The surface this binder covers is a stretch of β-sheet, rich in aromatic and aliphatic side chains and bordered by helices and acidic loops. It belongs to a BrnT family toxin from a Candidatus Aminicenantes bacterium, and the binder is a nanobody. Every structure and every change in binding here comes from computation, not experiment.

Target sequence: MKKVRFEWNKRKDLANFRNHGVAFDEAKTVFYDENAIEFYDEDHSLKEVRFLMIGLSSKLRILLVSYTVMEGKDEDIIRIISCRKATKNEQKIYFERLI

Starting nanobody: QVQLVESGGGLVQAGGSLRLSCGASGTGPRINEMGWYRQASGKQRELVASITRLQRPDYADSVKGRFTISRDNAKNTVYLQMNSLKPEDTAVYYCKAYDRTLPDGRHYWGQGTQVTVSS

A model of the two together, with the target as the first chain:
Amino acid sequence: MKKVRFEWNKRKDLANFRNHGVAFDEAKTVFYDENAIEFYDEDHSLKEVRFLMIGLSSKLRILLVSYTVMEGKDEDIIRIISCRKATKNEQKIYFERLI
Amino acid sequence: QVQLVESGGGLVQAGGSLRLSCGASGTGPRINEMGWYRQASGKQRELVASITRLQRPDYADSVKGRFTISRDNAKNTVYLQMNSLKPEDTAVYYCKAYDRTLPDGRHYWGQGTQVTVSS
């Protein structure tokens, strides 16, 4: 796997935790879930390409993580934009893929 | 509509190599996973290798160490380098692409390309 570095806006991290109960430090652990599912974020890819990931965090909960990627020669930079717990339907998508 | 254009199949002697290519047109960044499946005569179609947009590969146990999947995100093109080919690798190889948006998901198949490995 190519080297990966995470970045985010600290003010957005604090607001996300207040609003959704998920810190970006937890959200980044989803990127190490071998069963995580990558999606294109059609609704929010107007000015920049955005993606979504559904996966299991280090706190053993299924999260939806919104992010962008800056692809480089030696490493990718993943910028976390927001995250929340996955809905029941989103969790179903995650678990049905495993089965 | 996504179109998958495959190339690189053919006849090769055991121990030889082939390189498969598959390009997806008409999608931009939407294709979040691409890969190769194969179907030998009289058998079910099986995963050979897949790779995500974040370059996370997955390989069938039978091909690990011999096959290498790679992906060029700018071209929406996936490659399969097949080395040390065995007669057991003889199959029709199908390109597959996943176009996933929430809550929707679609997948597309190529037409298949024959790989024949002679002993």

Numbering is sequential along each chain, with no antibody scheme. Substitutions are always in the binder, and we compare each candidate with the reference, the best design so far.

## Candidate 1: R100W

We begin in CDR3, where R100 lies against the target's I37 and F39 and pairs its backbone with Y40, despite the like charge of the target's R97 nearby. With R100W, the nanobody is far less likely to bind, by the model. No reliable complex emerges. Perhaps the rigid indole cannot fit where a flexible arginine does.

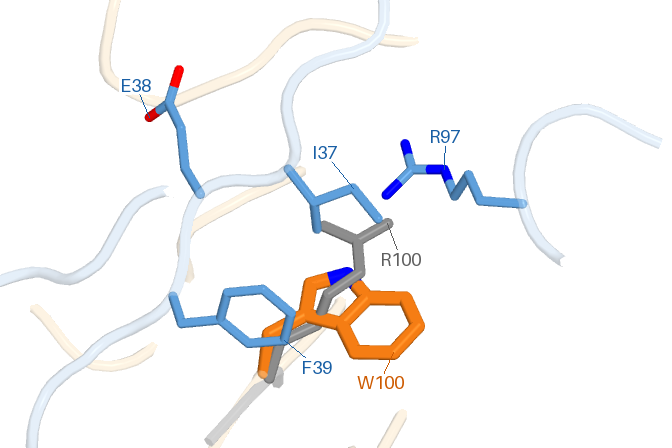
R100W beside the target's I37, E38, F39 and R97, with the old side chain gray, the new one orange and target residues blue. In every panel, a dashed line is a polar contact in that particular model; a bond that most other predictions lack is treated as absent in the text.

## Candidate 2: G105E

G105, also in CDR3, has no lasting contact with the target. The model rates G105E more likely to bind, and it becomes the reference. The glutamate finds no steady partner either, although the binder's N32 now meets the target's F39, and its R56 hydrogen-bonds to the backbone of D33. Any benefit seems indirect.

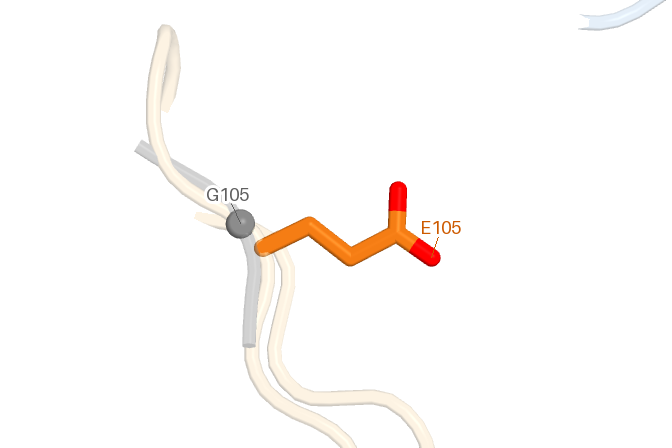
G105E, with no target residue close enough to draw.

## Candidate 3: P103R

P103 in CDR3 only grazes the target's I93. P103R makes binding more likely in the model, so we keep it. The arginine forms salt bridges with the target's E42 and D43, and matching that acidic loop is the probable gain. The binder's E105 now pairs with the target's R97 too, while CDR1 gives up some packing.

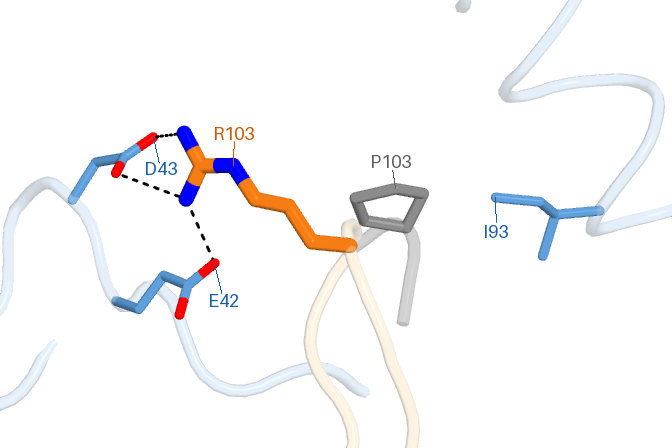
P103R with the target's E42, D43 and I93.

## Candidate 4: E33L

E33 in CDR1, initially salt-bridged to the target's R97, now just brushes it. By the model, E33L is less likely to bind. Leucine makes no steady contact, and the binder's R100 loses a hydrogen bond to the backbone of the target's E38. An acid near R97 may help even without close pairing.

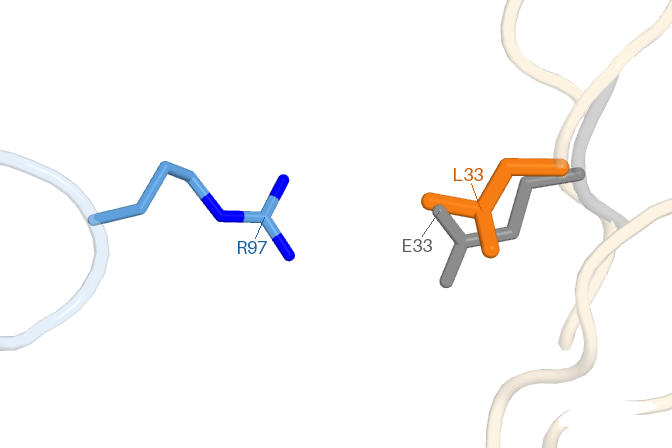
E33L and the target's R97.

## Candidate 5: G28N/R30G/H107D

R30 in CDR1 rests on the target's Y40 and pairs with E42, while the binder's G28 and H107 have no steady partners. G28N/R30G/H107D comes out far less likely to bind in the model. Glycine hardly reaches Y40, and the other new residues add no contacts. Uncovering that ring is a plausible cost, though we cannot separate the substitutions.

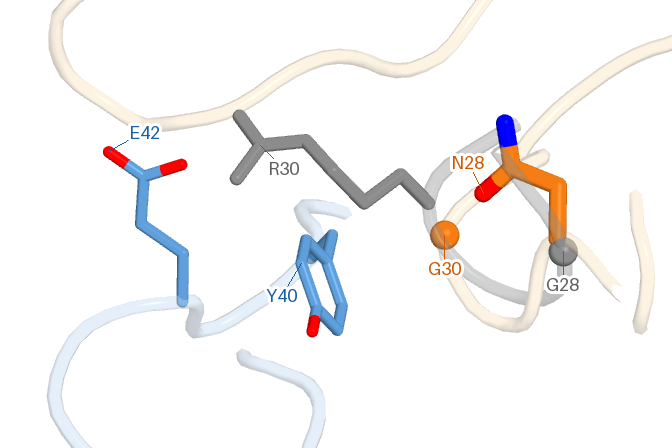
R30G and G28N near the target's Y40 and E42.

## Candidate 6: L102V

L102 in CDR3 nestles among the target's F39, L52 and L64. The model finds L102V less likely to bind. Valine retains only F39, which suggests that this hydrophobic pocket needs leucine's longer reach.

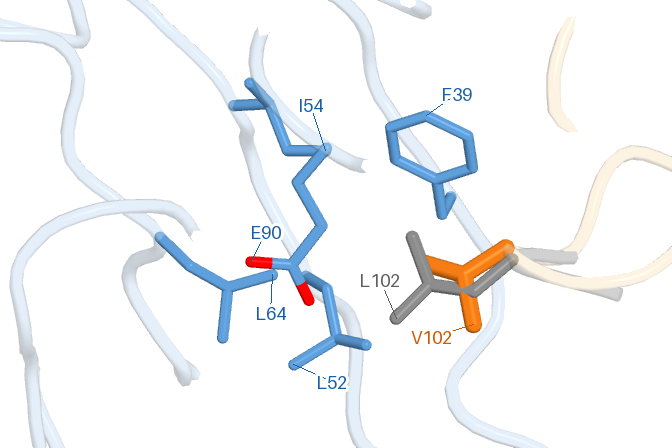
L102V with the target's F39, L52, I54, L64 and E90.

## Candidate 7: P29R

P29 in CDR1 sits against the target's V49. With P29R, predicted binding becomes less likely. Arginine keeps V49 and adds a salt bridge to the target's E71, but the binder's R30 loses E42, and its T52 yields E38 to N32 and R53. The new ion pair apparently fails to pay for that rearrangement.

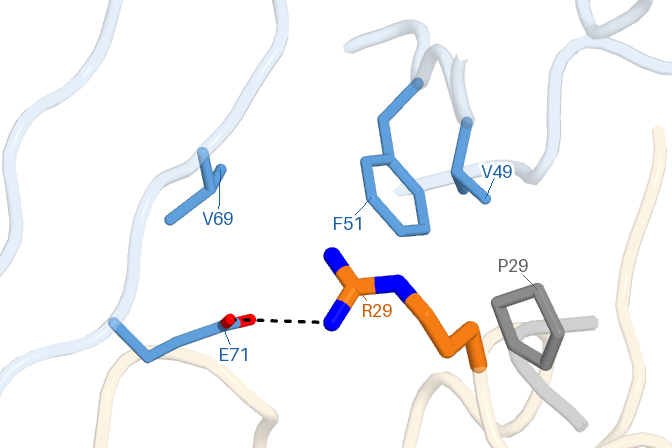
P29R with the target's V49, F51, V69 and E71.

## Candidate 8: R56N

R56 in CDR2 hydrogen-bonds to the backbone of the target's F31, pairs with E38 and leans on M53. R56N leaves the nanobody less likely to bind, by the model. Asparagine holds none of these contacts, presumably because it is short and uncharged, and the binder's N32 and R53 take over at E38.

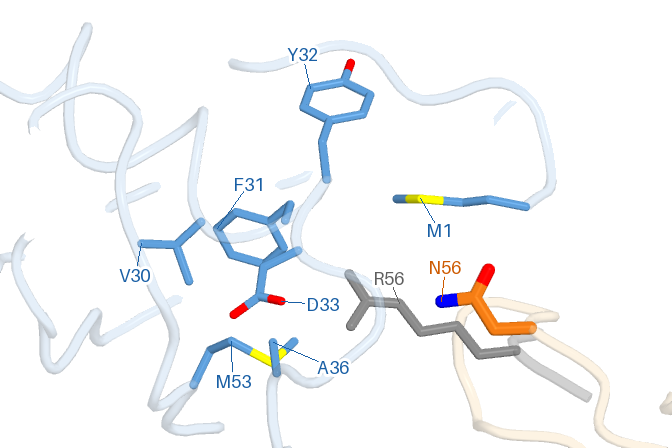
R56N near the target's F31, D33 and M53.

## Candidate 9: T52M/L54D/R103S

In CDR2, T52 hydrogen-bonds to the target's E38, and L54 lies against F31, E38 and Y67. The binder's R103 holds the acidic loop. The model judges T52M/L54D/R103S far less likely to bind. The nanobody shifts, and none of the new residues keeps a steady contact. Aspartate seems ill suited to an aromatic patch beside a glutamate, but any of these substitutions could contribute.

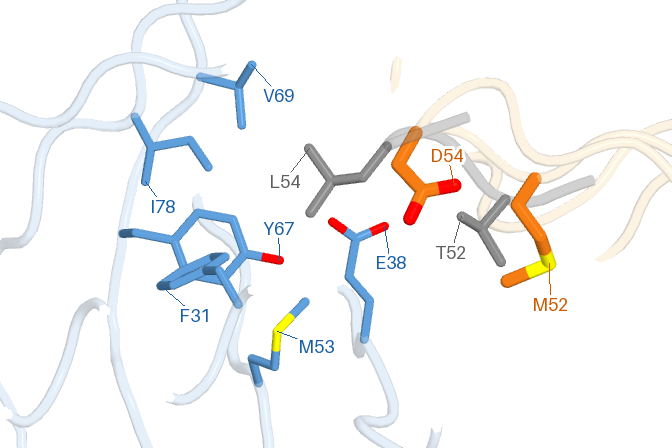
L54D and T52M with the target's F31, E38, Y67 and V69.

## Candidate 10: L54G/R100W

Here L54 covers the target's F31 and Y67, and R100 runs along the strand from I37 to Y40. L54G/R100W is far less likely to bind, by the model, which cannot place it with confidence. R100W did that alone, so we learn little about the glycine.

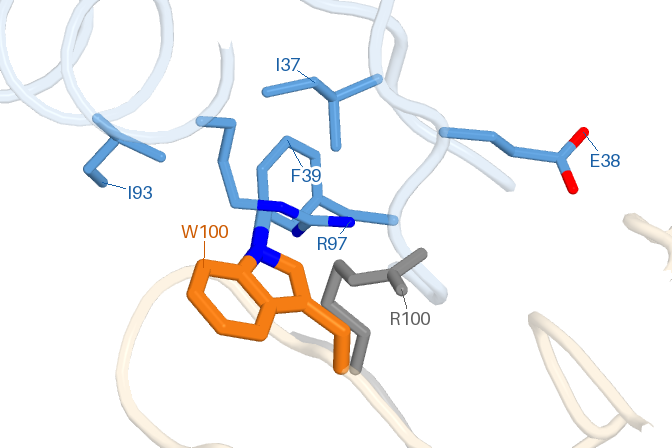
R100W with the target's I37, E38, F39, I93 and R97.

## Candidate 11: P29F/R30P

Back in CDR1, P29 touches the target's V49, and R30 engages Y40 and E42. The model makes P29F/R30P more likely to bind, and this is our new reference. Both new rings meet the target's Y40, and the proline also reaches F51. Covering these aromatics may outweigh the lost salt bridge, though the credit belongs to the pair.

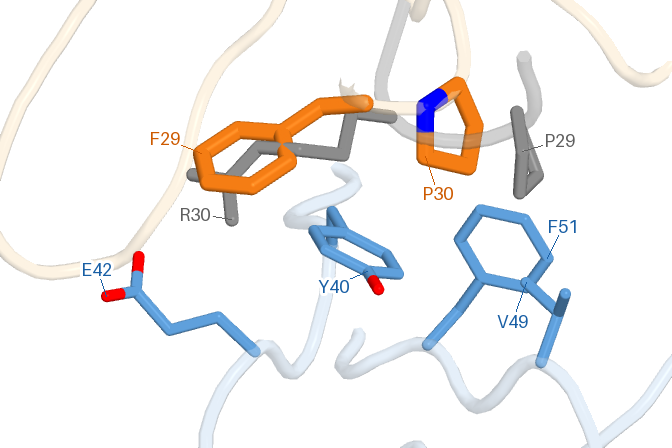
R30P and P29F with the target's Y40, E42, V49 and F51.

## Candidate 12: R56Q/T101I/R103T

R56 hydrogen-bonds to the target's backbone at F31 and D33. In CDR3, T101 touches Y40 and hydrogen-bonds to E42, and R103 pairs with E42 and D43. For R56Q/T101I/R103T, binding is far less likely in the model. There is no dependable structure to inspect, but removing both arginines from an acidic surface is a plausible cause.

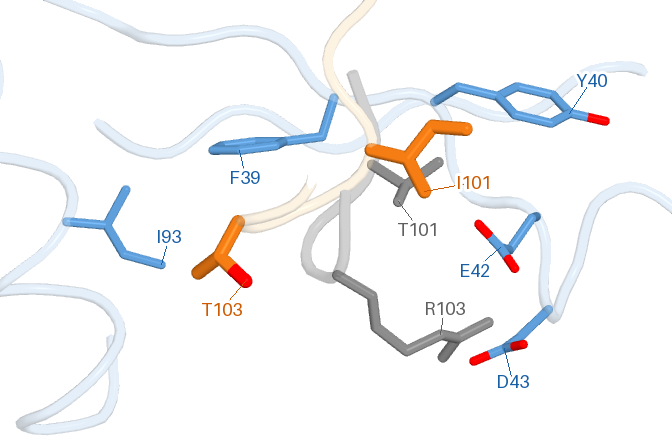
T101I and R103T, laid onto the reference's pose, with the target's F39, Y40, E42 and D43.

## Candidate 13: F29H/T101R/E105T

F29 and T101 both touch the target's Y40, T101 also bonds to E42, and E105 pairs with the target's R97. The model scores F29H/T101R/E105T as less likely to bind. Histidine keeps Y40 and adds V49, and arginine forms a salt bridge with E42, but threonine lets go of R97. That loss, with thinner packing elsewhere, may outweigh the gains.

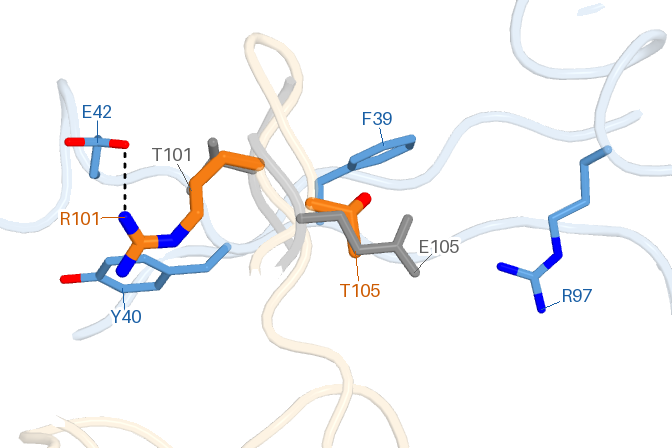
T101R and E105T with the target's F39, Y40, E42 and R97.

## Candidate 14: D58K

D58 in CDR2 has no steady target partner. By the model, D58K is less likely to bind. Lysine only skims the target's E34, while contacts at E38 pass from the binder's N32 and R53 to T52 and L54. These changes offer no clear explanation.

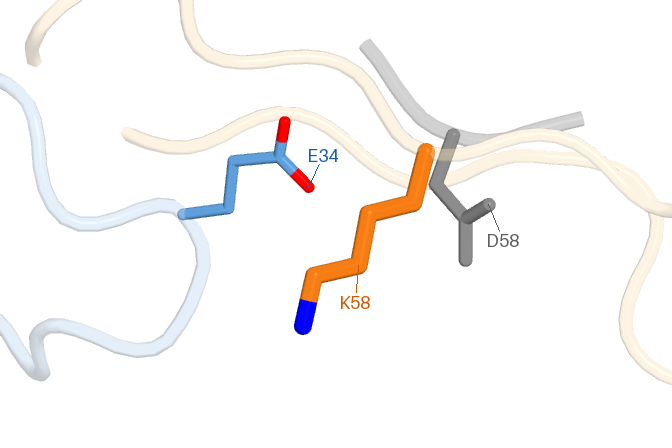
D58K and the target's E34.

## Candidate 15: R100V/L102I/R103D

In CDR3, R100 follows the target's strand, L102 contacts F39 and L52, and R103 pairs with E42 and D43. R100V/L102I/R103D is predicted to be far less likely to bind. No convincing complex forms. Aspartate would face like charges, and the β-branched residues may fit poorly, but their effects are entangled.

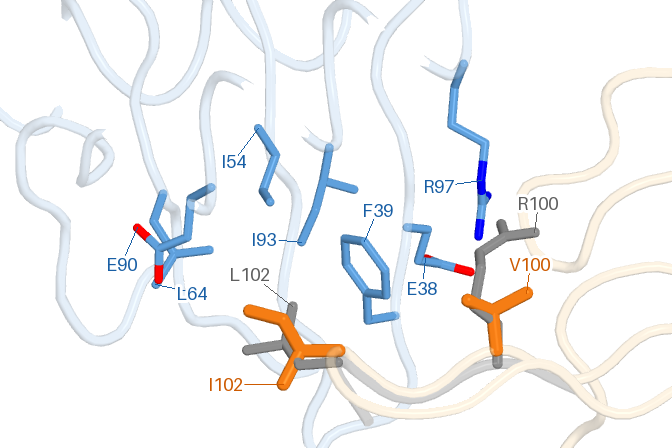
R100V and L102I with the target's E38, F39, I54, L64 and R97.

## Candidate 16: N32I/R53W/D58K

N32 in CDR1 hydrogen-bonds to the target's E38. R53 in CDR2 touches F51 and pairs with E38 and E71, while the binder's D58 has no steady contact. N32I/R53W/D58K is more likely to bind, by the model, and becomes the reference. Isoleucine packs against the target's E38, F39 and F51, tryptophan lies on F51, and the binder's T52 regains E38. Lysine has no steady partner and was unfavorable alone, so the hydrophobic pair is the likelier source of the gain.

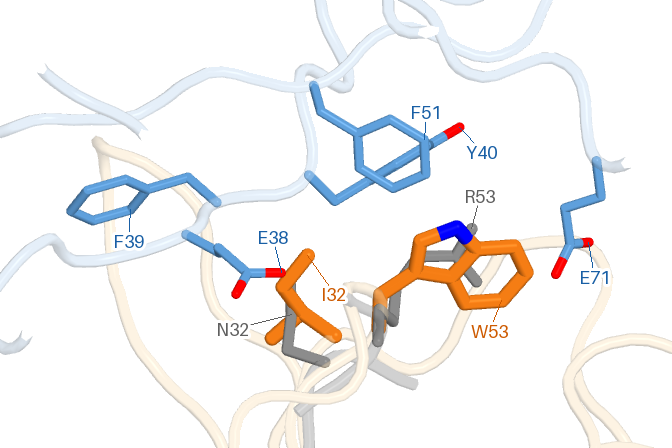
N32I and R53W with the target's E38, F39, Y40, F51 and E71.

## What the target asks for

This candidate is the overall best, carrying P29F/R30P/N32I/R53W/D58K/P103R/G105E. By the model, it is far more likely to bind than the starting nanobody, and its interface is confidently predicted.

Final nanobody: QVQLVESGGGLVQAGGSLRLSCGASGTGFPIIEMGWYRQASGKQRELVASITWLQRPKYADSVKGRFTISRDNAKNTVYLQMNSLKPEDTAVYYCKAYDRTLRDERHYWGQGTQVTVSS

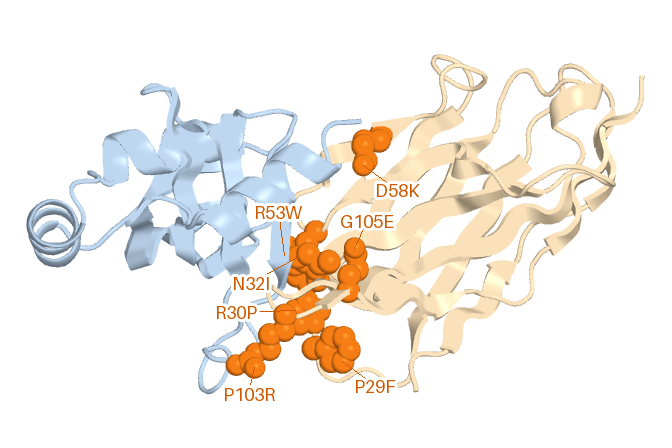
The whole final complex, target pale blue and binder pale orange, with side chains that differ from the start as orange spheres.

The predictions favor a hydrophobic center. The binder's F29, P30, I32 and W53 together cover the target's F39, Y40, V49 and F51. Leucine at binder position 102 reaches the target's L52 and L64, and leucine at 54 covers F31 and Y67, although that position was never tested alone.

Around that center, they favor complementary polar groups. The binder's R100 follows the target's strand at I37 to Y40, T52 and R56 engage E38, R103 meets E42 and D43, and acids at binder positions 33 and 105 suit the neighborhood of the target's R97.

They disfavor tryptophan at binder position 100, shorter side chains at 56 and 102, and new salt bridges that come at the expense of established contacts.